# Reviewing a minibinder against a PF04343 family protein

The binder covered a patch of loops and neighbouring helices on a PF04343 family protein from Actinomycetota. This surface was rich in arginine and lysine, with tryptophan, leucine and histidine side chains among them.

Target sequence, possibly one domain of the protein: MLKRVYEDPSPDDGYRVLVDRLWPRGVRKDELDYDEWAKDVAPSADLRRAWHHGEITDSAFRQEYAAQLDGNPSVAALAERARRGRVTLLFAAKDTARSHAHVLKAAIEASGATTAV

Starting binder, 93 residues: MSVEELARRVRELLERLRRAVERGAPKAEKLRLLRRAVRVLARLGVRPGELADYYFYEAWEEVQEFAELIGEEDNIINEVAEMMREEAERAAQ

Here is the predicted structure of the unmutated complex.
Amino acid sequence: MLKRVYEDPSPDDGYRVLVDRLWPRGVRKDELDYDEWAKDVAPSADLRRAWHHGEITDSAFRQEYAAQLDGNPSVAALAERARRGRVTLLFAAKDTARSHAHVLKAAIEASGATTAV
Amino acid sequence: MSVEELARRVRELLERLRRAVERGAPKAEKLRLLRRAVRVLARLGVRPGELADYYFYEAWEEVQEFAELIGEEDNIINEVAEMMREEAERAAQ
Repeated sequence: MLKRVYEDPSPDDGYRVLVDRLWPRGVRKDELDYDEWAKDVAPSADLRRAWHHGEITDSAFRQEYAAQLDGNPSVAALAERARRGRVTLLFAAKDTARSHAHVLKAAIEASGATTAV
Repeated sequence: MSVEELARRVRELLERLRRAVERGAPKAEKLRLLRRAVRVLARLGVRPGELADYYFYEAWEEVQEFAELIGEEDNIINEVAEMMREEAERAAQ
């Protein structure tokens, strides 16, 4: 499940994971209701900067980010947790449709399917 | 100050901080430079518009990376949030 950090928490969110490399602007550390800050699943600095500067397309970004997530132990860990309950991915971006969180969600779902028992 | 001038100012402070890190300066010197950059960053962070957002994002990334490197990440995160609130309140009057 995907949710912006600025939306109100819900009891139905389950395990709340911040998946941005950067802490949300304007938010104190003690004001965000979250269980984990998973920096290791965010896009690499080089990839994120290239995308931010318009040096690559959205499609190229998504493809390269998906490649970075392949075999990532932190992705596998989130997939295992998602088998046991809801995991809500928190992100700051205004445009939810363009957020890297969609690529991450797909990677977690793909990982969970292969590890299901 | 304009968005461009704020962005230039924070970049200059971060470049000075980068050089201080490279030469192994004392933590107090690095933190002083970082906090000066944070003050300018907070002023940039309350400015409207995509250009201000673009520059804030770039500077915030570096500020957070330096804060993590010198062991002050949580303190700097809180300081930026508090200063941005103060700047926003001042602008609303």

The binder's helix 3 lay across the target's Leu22, Trp23, Arg48, Arg49, His52 and His53. Helix 4 followed the target loop from Gly26 to Glu31 and also reached Trp37 and Lys39.

All structures and effects on binding were computed, and none was measured. Every mutation was made in the binder, and each variant was compared with the baseline, the best design up to that point.

## 1. Glu58→Lys and Glu68→Leu

Together, Glu58→Lys and Glu68→Leu gave a predicted loss. In helix 3, Glu58 had touched the target's His52 and hydrogen-bonded to His53, whereas lysine found no stable partner. Glu68 had formed salt bridges with target Arg21 and Lys39, but uncharged leucine only grazed Lys39. Either change could have been responsible.

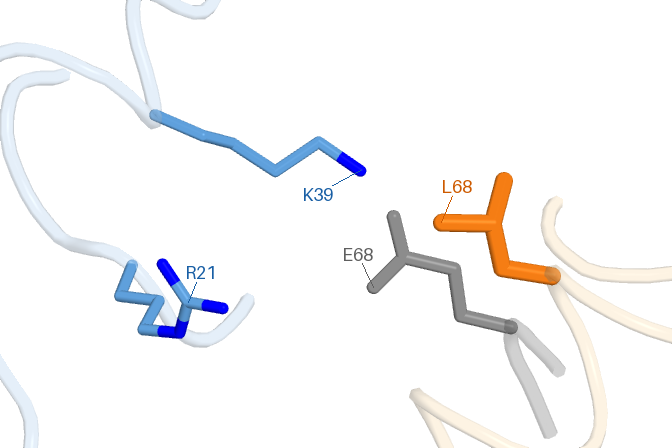
Glu68→Leu is shown beside target Arg21 and Lys39, with the old side chain gray, the new one orange and target residues blue. In every panel, a dashed line is a polar contact in that particular model; the description keeps to bonds found in a majority of the models.

## 2. Asn78→Trp

Predicted binding was weaker with Asn78→Trp. Tryptophan still rested against the target's Arg28, but lost the hydrogen bond that this helix 4 asparagine had made to the Lys29 backbone. Extra bulk apparently could not replace that polar link.

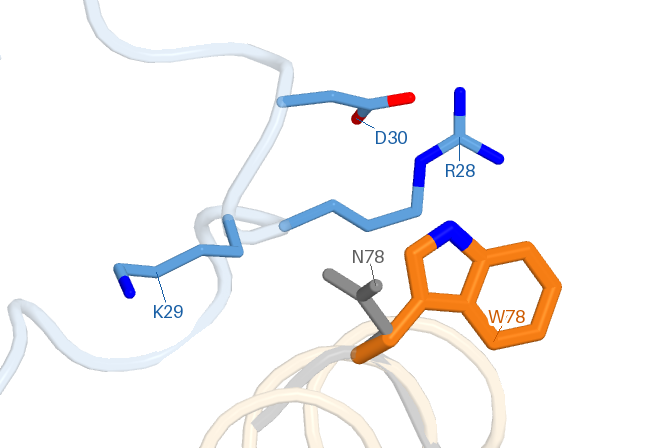
Asn78→Trp is shown with target Arg28, Lys29 and Asp30.

## 3. Glu61→Arg

Glu61→Arg ranked worse. From helix 3, the glutamate had paired with the target's Arg48 and Arg49. Arginine kept the contact with Leu22 but put a positive charge beside Arg49, which also lost its salt bridge to binder Glu65. Repulsion in place of attraction was the likely cause.

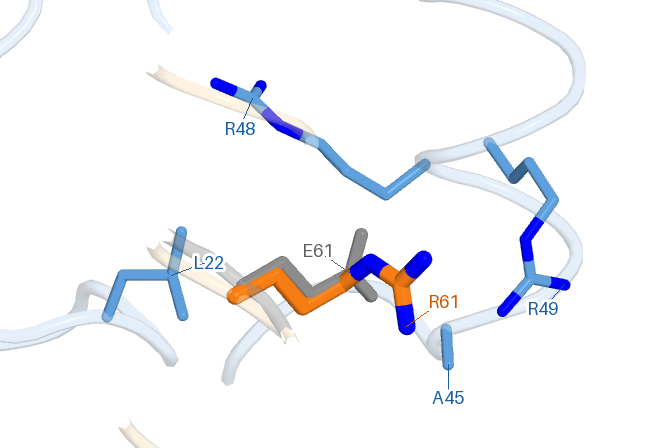
Glu61→Arg is shown with target Leu22, Arg48 and Arg49.

## 4. Tyr57→His and Ala81→Asp

Combining Tyr57→His with Ala81→Asp produced a large predicted loss. Tyr57 in helix 3 had spanned the target's Leu22, Arg48 and His52, hydrogen-bonding to Arg48; the smaller histidine reached only His52. In helix 4, Asp81 added a hydrogen bond to the target's Val27 backbone, while binder Arg85 lost its bond to Gly26. The two mutations' effects could not be separated.

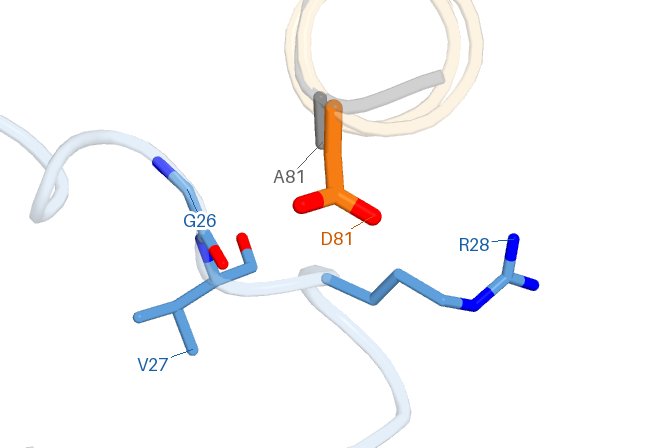
Ala81→Asp is shown with target Gly26, Val27 and Arg28.

## 5. Tyr54→Lys and Phe56→Leu

The variant with Tyr54→Lys and Phe56→Leu, both in helix 3, underperformed in silico. Lysine gave up the tyrosine ring's packing against target His52 and His53. Leucine still touched target Arg25, but that arginine lost its hydrogen bond to the binder's Gly45 backbone and its salt bridge to binder Asp53. Either aromatic ring may have mattered.

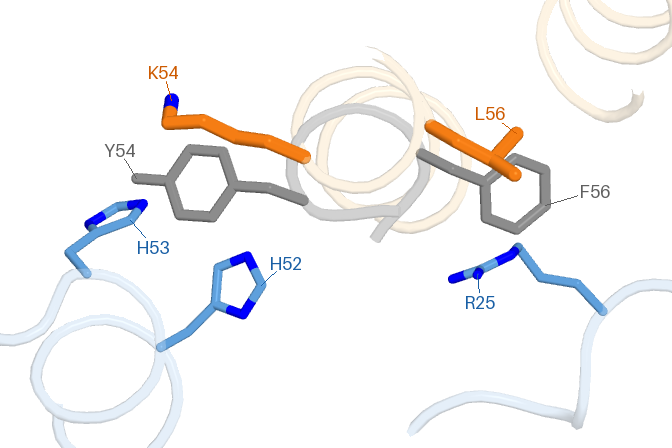
Tyr54→Lys and Phe56→Leu are shown with target Arg25, His52 and His53.

## 6. Ala81→Arg

Ala81→Arg ranked far worse. Arginine kept alanine's contacts with target Gly26, Val27 and Arg28, and added a hydrogen bond to the Gly26 backbone and a salt bridge to Glu31. Binder Arg85, however, lost its own bond to Gly26. Crowding between the arginines was plausible, though the contacts alone did not explain so large a drop.

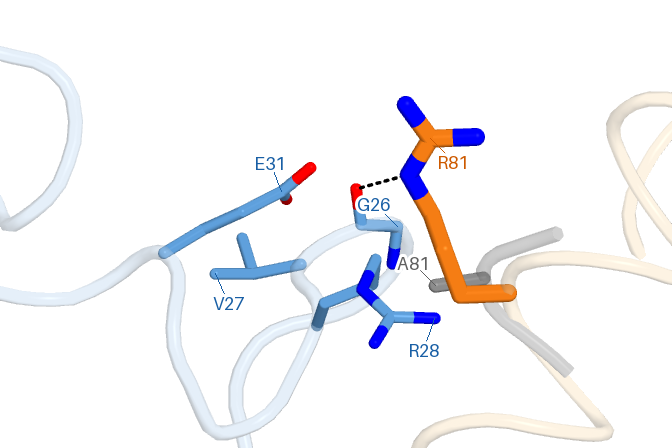
Ala81→Arg is shown with target Gly26, Val27, Arg28 and Glu31.

## 7. Glu73→Ile

With Glu73→Ile, predicted binding was much weaker. This helix 4 glutamate had lain against the target's Trp37 and formed a salt bridge with Lys39. The variant could not be placed reliably on the target, so its contacts were unknown, but removing the charge may have cost an anchor.

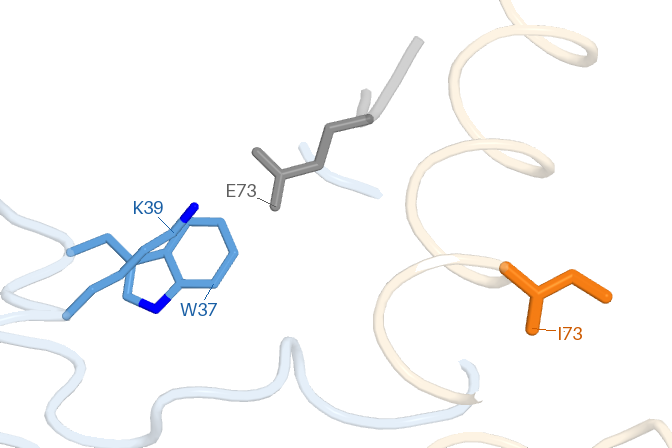
Glu73→Ile is laid onto the baseline's pose beside target Trp37 and Lys39.

## 8. Asn78→Ser and Ala81→Ile

A large predicted loss followed Asn78→Ser and Ala81→Ile. Serine only brushed the target's Lys29, without the backbone hydrogen bond. Isoleucine contacted target Trp23 and Arg28 but left Gly26 and Val27, and binder Arg85 lost its links to Gly26 and Glu31. Together, the mutations seemed to spoil helix 4's fit along the loop.

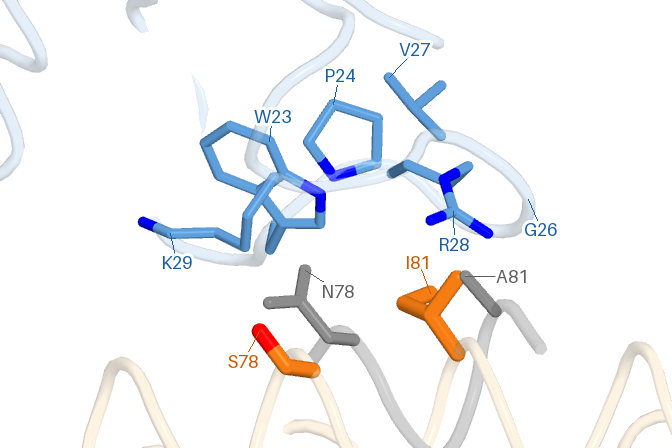
Ala81→Ile and Asn78→Ser are shown with target Trp23 and the loop from Gly26 to Lys29.

## 9. Ile77→Leu and Ala88→Glu

Ile77→Leu with Ala88→Glu ranked worse. Ile77 in helix 4 had nestled among the target's Trp23, Lys29 and Trp37, while leucine retained only Trp23. Position 88 made no lasting contact either way, so the altered branching at 77 was the likelier cause, though it was not tested alone.

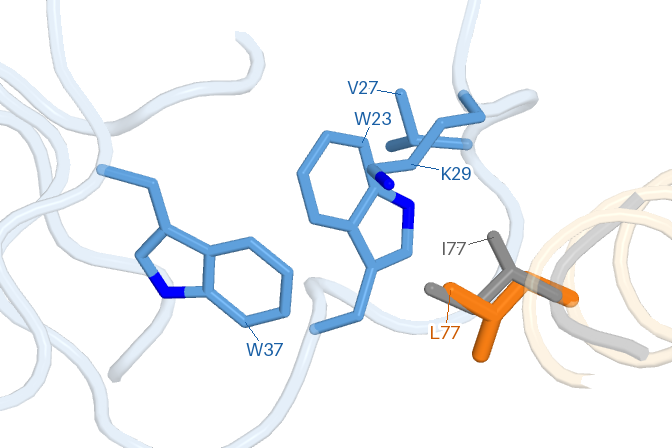
Ile77→Leu is shown with target Trp23, Lys29 and Trp37.

## 10. Asn78→Asp and Ala81→Met

The pair Asn78→Asp and Ala81→Met underperformed in silico. Aspartate, which lacks asparagine's amide donor, lost the hydrogen bond to the target's Lys29 backbone and the contact with Arg28. Methionine lay against target Arg25 and Gly26, leaving Val27 and Arg28, and binder Arg85 again lost its bond to Gly26.

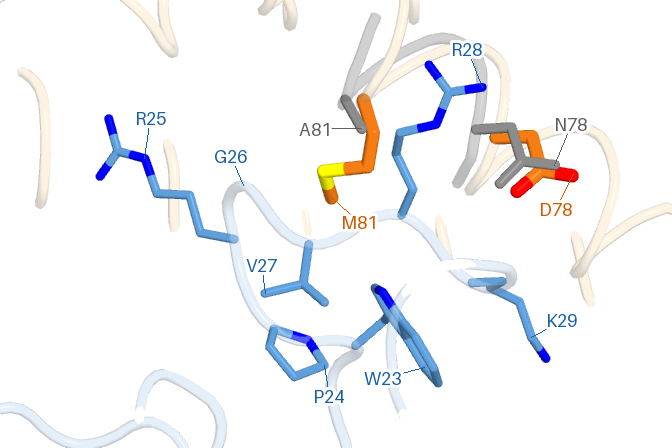
Ala81→Met and Asn78→Asp are shown with the target loop from Trp23 to Lys29.

## 11. Glu58→Met and Asn78→Gln

Predicted binding weakened with Glu58→Met and Asn78→Gln. Glutamine preserved asparagine's contacts with target Arg28 and Lys29, including the hydrogen bond. Methionine touched target His53 without hydrogen-bonding to it, and binder Tyr57 lost its packing against Arg48. This pointed toward position 58, although a cost from the longer glutamine could not be excluded.

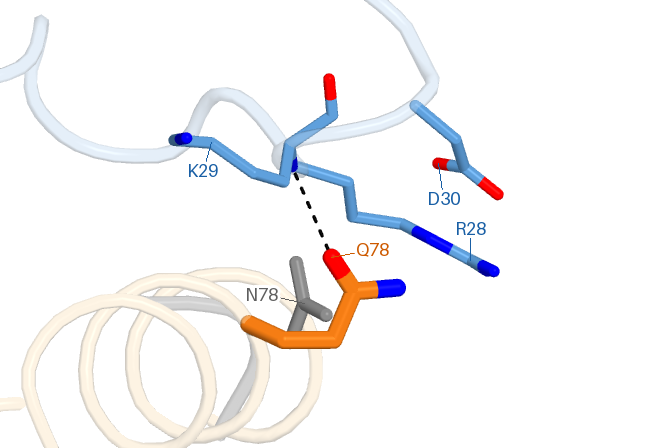
Asn78→Gln is shown with target Arg28, Lys29 and Asp30.

## 12. Phe56→Tyr and Ala81→Thr

Phe56→Tyr and Ala81→Thr gave a predicted gain, and both entered the baseline. Tyrosine kept a ring against the target's Arg25, which binder Met84 now also touched. Threonine preserved alanine's loop contacts and added a hydrogen bond to the target's Val27 backbone. Asp81 had made such a bond too, but threonine left binder Arg85's bond to Gly26 intact. Its compact polar side chain may have suited the site, though neither mutation could be credited alone.

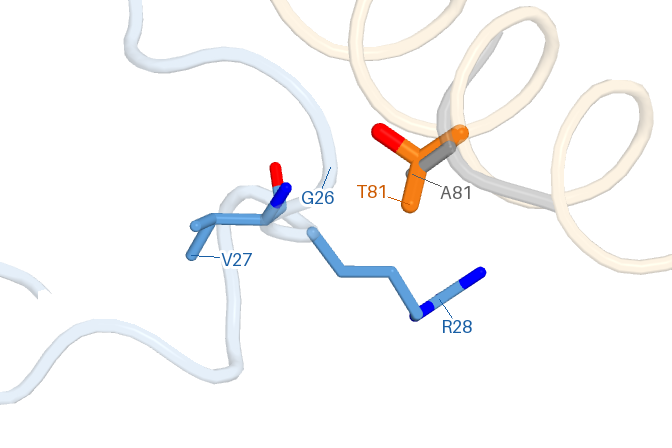
Ala81→Thr is shown with target Gly26, Val27 and Arg28.

## 13. Asn78→Ser

On its own, Asn78→Ser ranked worse than the new baseline. Serine, probably too short, made no persistent contact with the target. Binder Thr81 also lost its bond to Val27, and binder Arg85 exchanged its links to Gly26 and Glu31 for a position near the like-charged Arg28. Asn78 thus appeared to steady its neighbours along the loop.

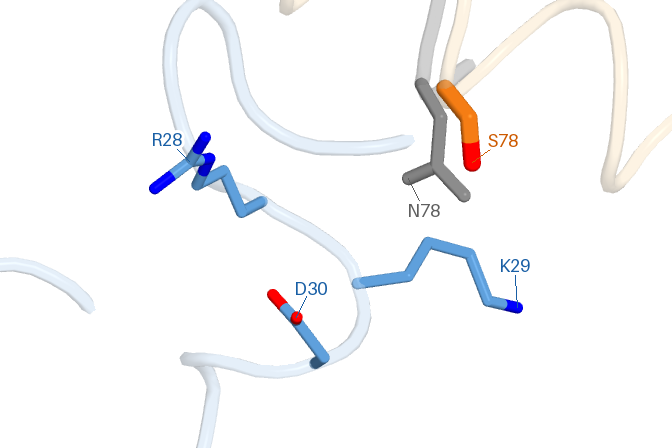
Asn78→Ser is shown with target Arg28, Lys29 and Asp30.

## 14. Gln64→Phe and Glu73→Val

Gln64→Phe with Glu73→Val underperformed by a wide margin in silico. Gln64 in helix 3 had touched target Leu22 and hydrogen-bonded to the backbone of Arg21 and Trp23, which a phenyl ring cannot do. Valine removed the charge that had faced target Lys39. No trustworthy pose emerged, as with Ile73 earlier, so the cost of Phe64 itself remained unclear.

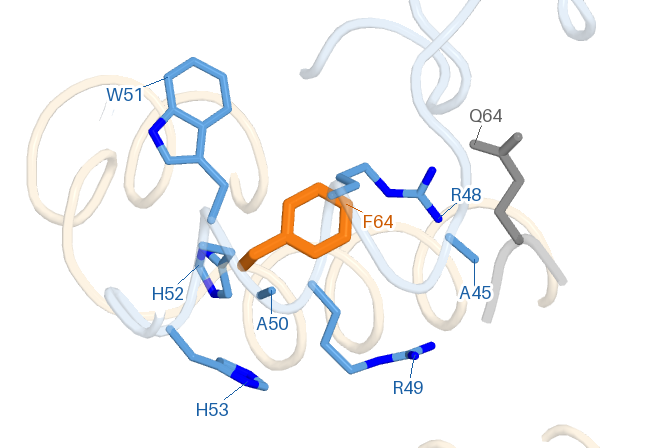
Gln64→Phe is laid onto the baseline's pose, with target Ala45 and Arg48 through His53 drawn.

## 15. Glu61→Asp

Glu61→Asp outperformed the baseline in silico and was carried forward. Like glutamate, aspartate touched the target's Leu22 and formed salt bridges with Arg48 and Arg49. The unchanged contacts did not explain the gain, though a shorter side chain may have held the same charge with less flexibility to surrender.

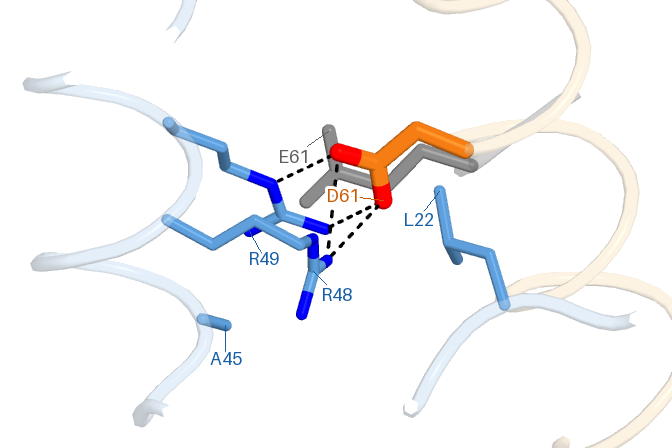
Glu61→Asp is shown with target Leu22, Arg48 and Arg49.

## 16. Asp61→Leu

Predicted binding was far weaker after Asp61→Leu. Leucine touched target Leu22 and Arg49 but could form no salt bridges, and binder Tyr57 lost its packing against Leu22, Arg48 and His52. Because leucine is close to aspartate in shape, the missing negative charge was the probable cause, consistent with the earlier arginine variant.

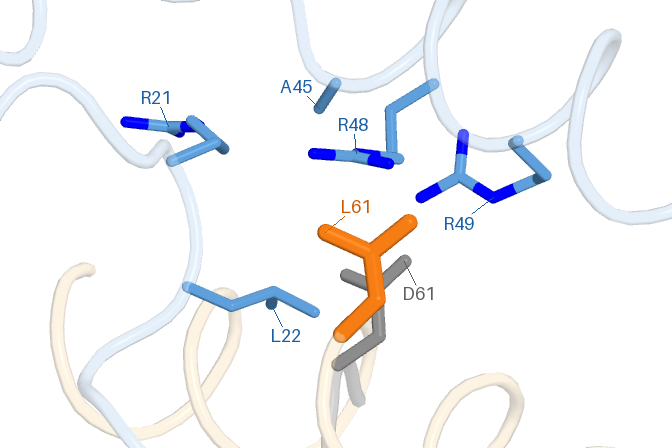
Asp61→Leu is shown with target Leu22, Arg48 and Arg49.

## 17. Glu68→Tyr

Glu68→Tyr brought a predicted loss. The salt bridges to target Arg21 and Lys39 disappeared, and tyrosine, like leucine before it, made only glancing contact with Lys39. This isolated mutation suggested that position 68 also needed its charge.

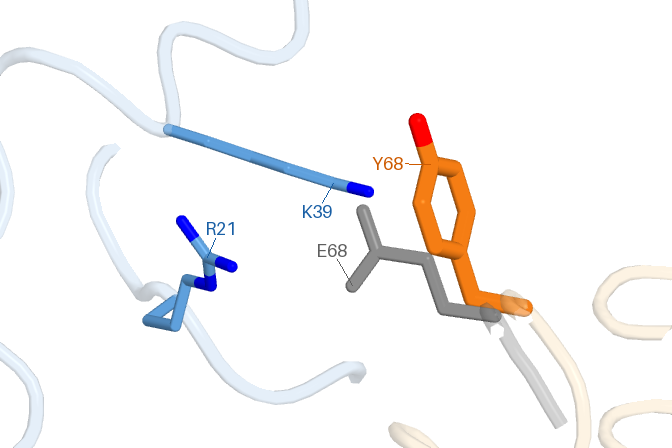
Glu68→Tyr is shown with target Arg21 and Lys39.

## The resulting design and what the target favored

The best design was variant 15, carrying Phe56→Tyr, Glu61→Asp and Ala81→Thr. It ranked far better than the starting binder, and its interface was predicted with confidence.

Final sequence: MSVEELARRVRELLERLRRAVERGAPKAEKLRLLRRAVRVLARLGVRPGELADYYYYEAWDEVQEFAELIGEEDNIINEVTEMMREEAERAAQ

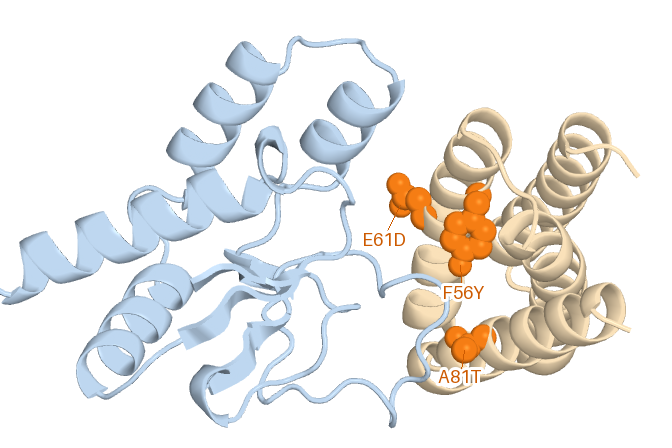
The final complex is shown with the target pale blue, the binder pale orange and the side chains that differ from the start as orange spheres.

The predictions favored acidic binder residues opposite the target's basic ones: Asp61 facing Arg48 and Arg49, Glu68 facing Arg21 and Lys39, and Glu73 facing Lys39. Binder Asp53, Glu65, Asp74 and Glu82 made further salt bridges but were never mutated.

Along the target's loops, the predictions favored polar side chains that could reach the backbone without disturbing their neighbours. Binder Asn78 had the clearest support, alongside Gln64, a compact Thr81 and the untested Arg85. The preferred designs also kept aromatic rings at binder positions 54, 56 and 57, Glu58 beside the target's His53, and Ile77 between its tryptophans, although this evidence came from paired mutations.

The changes to avoid, by these predictions, were neutral or positive residues at position 61, uncharged replacements at 68 or 73, loss of the backbone-bonding amide at 78, and long or bulky side chains at 81 that could displace binder Arg85 from the target's Gly26.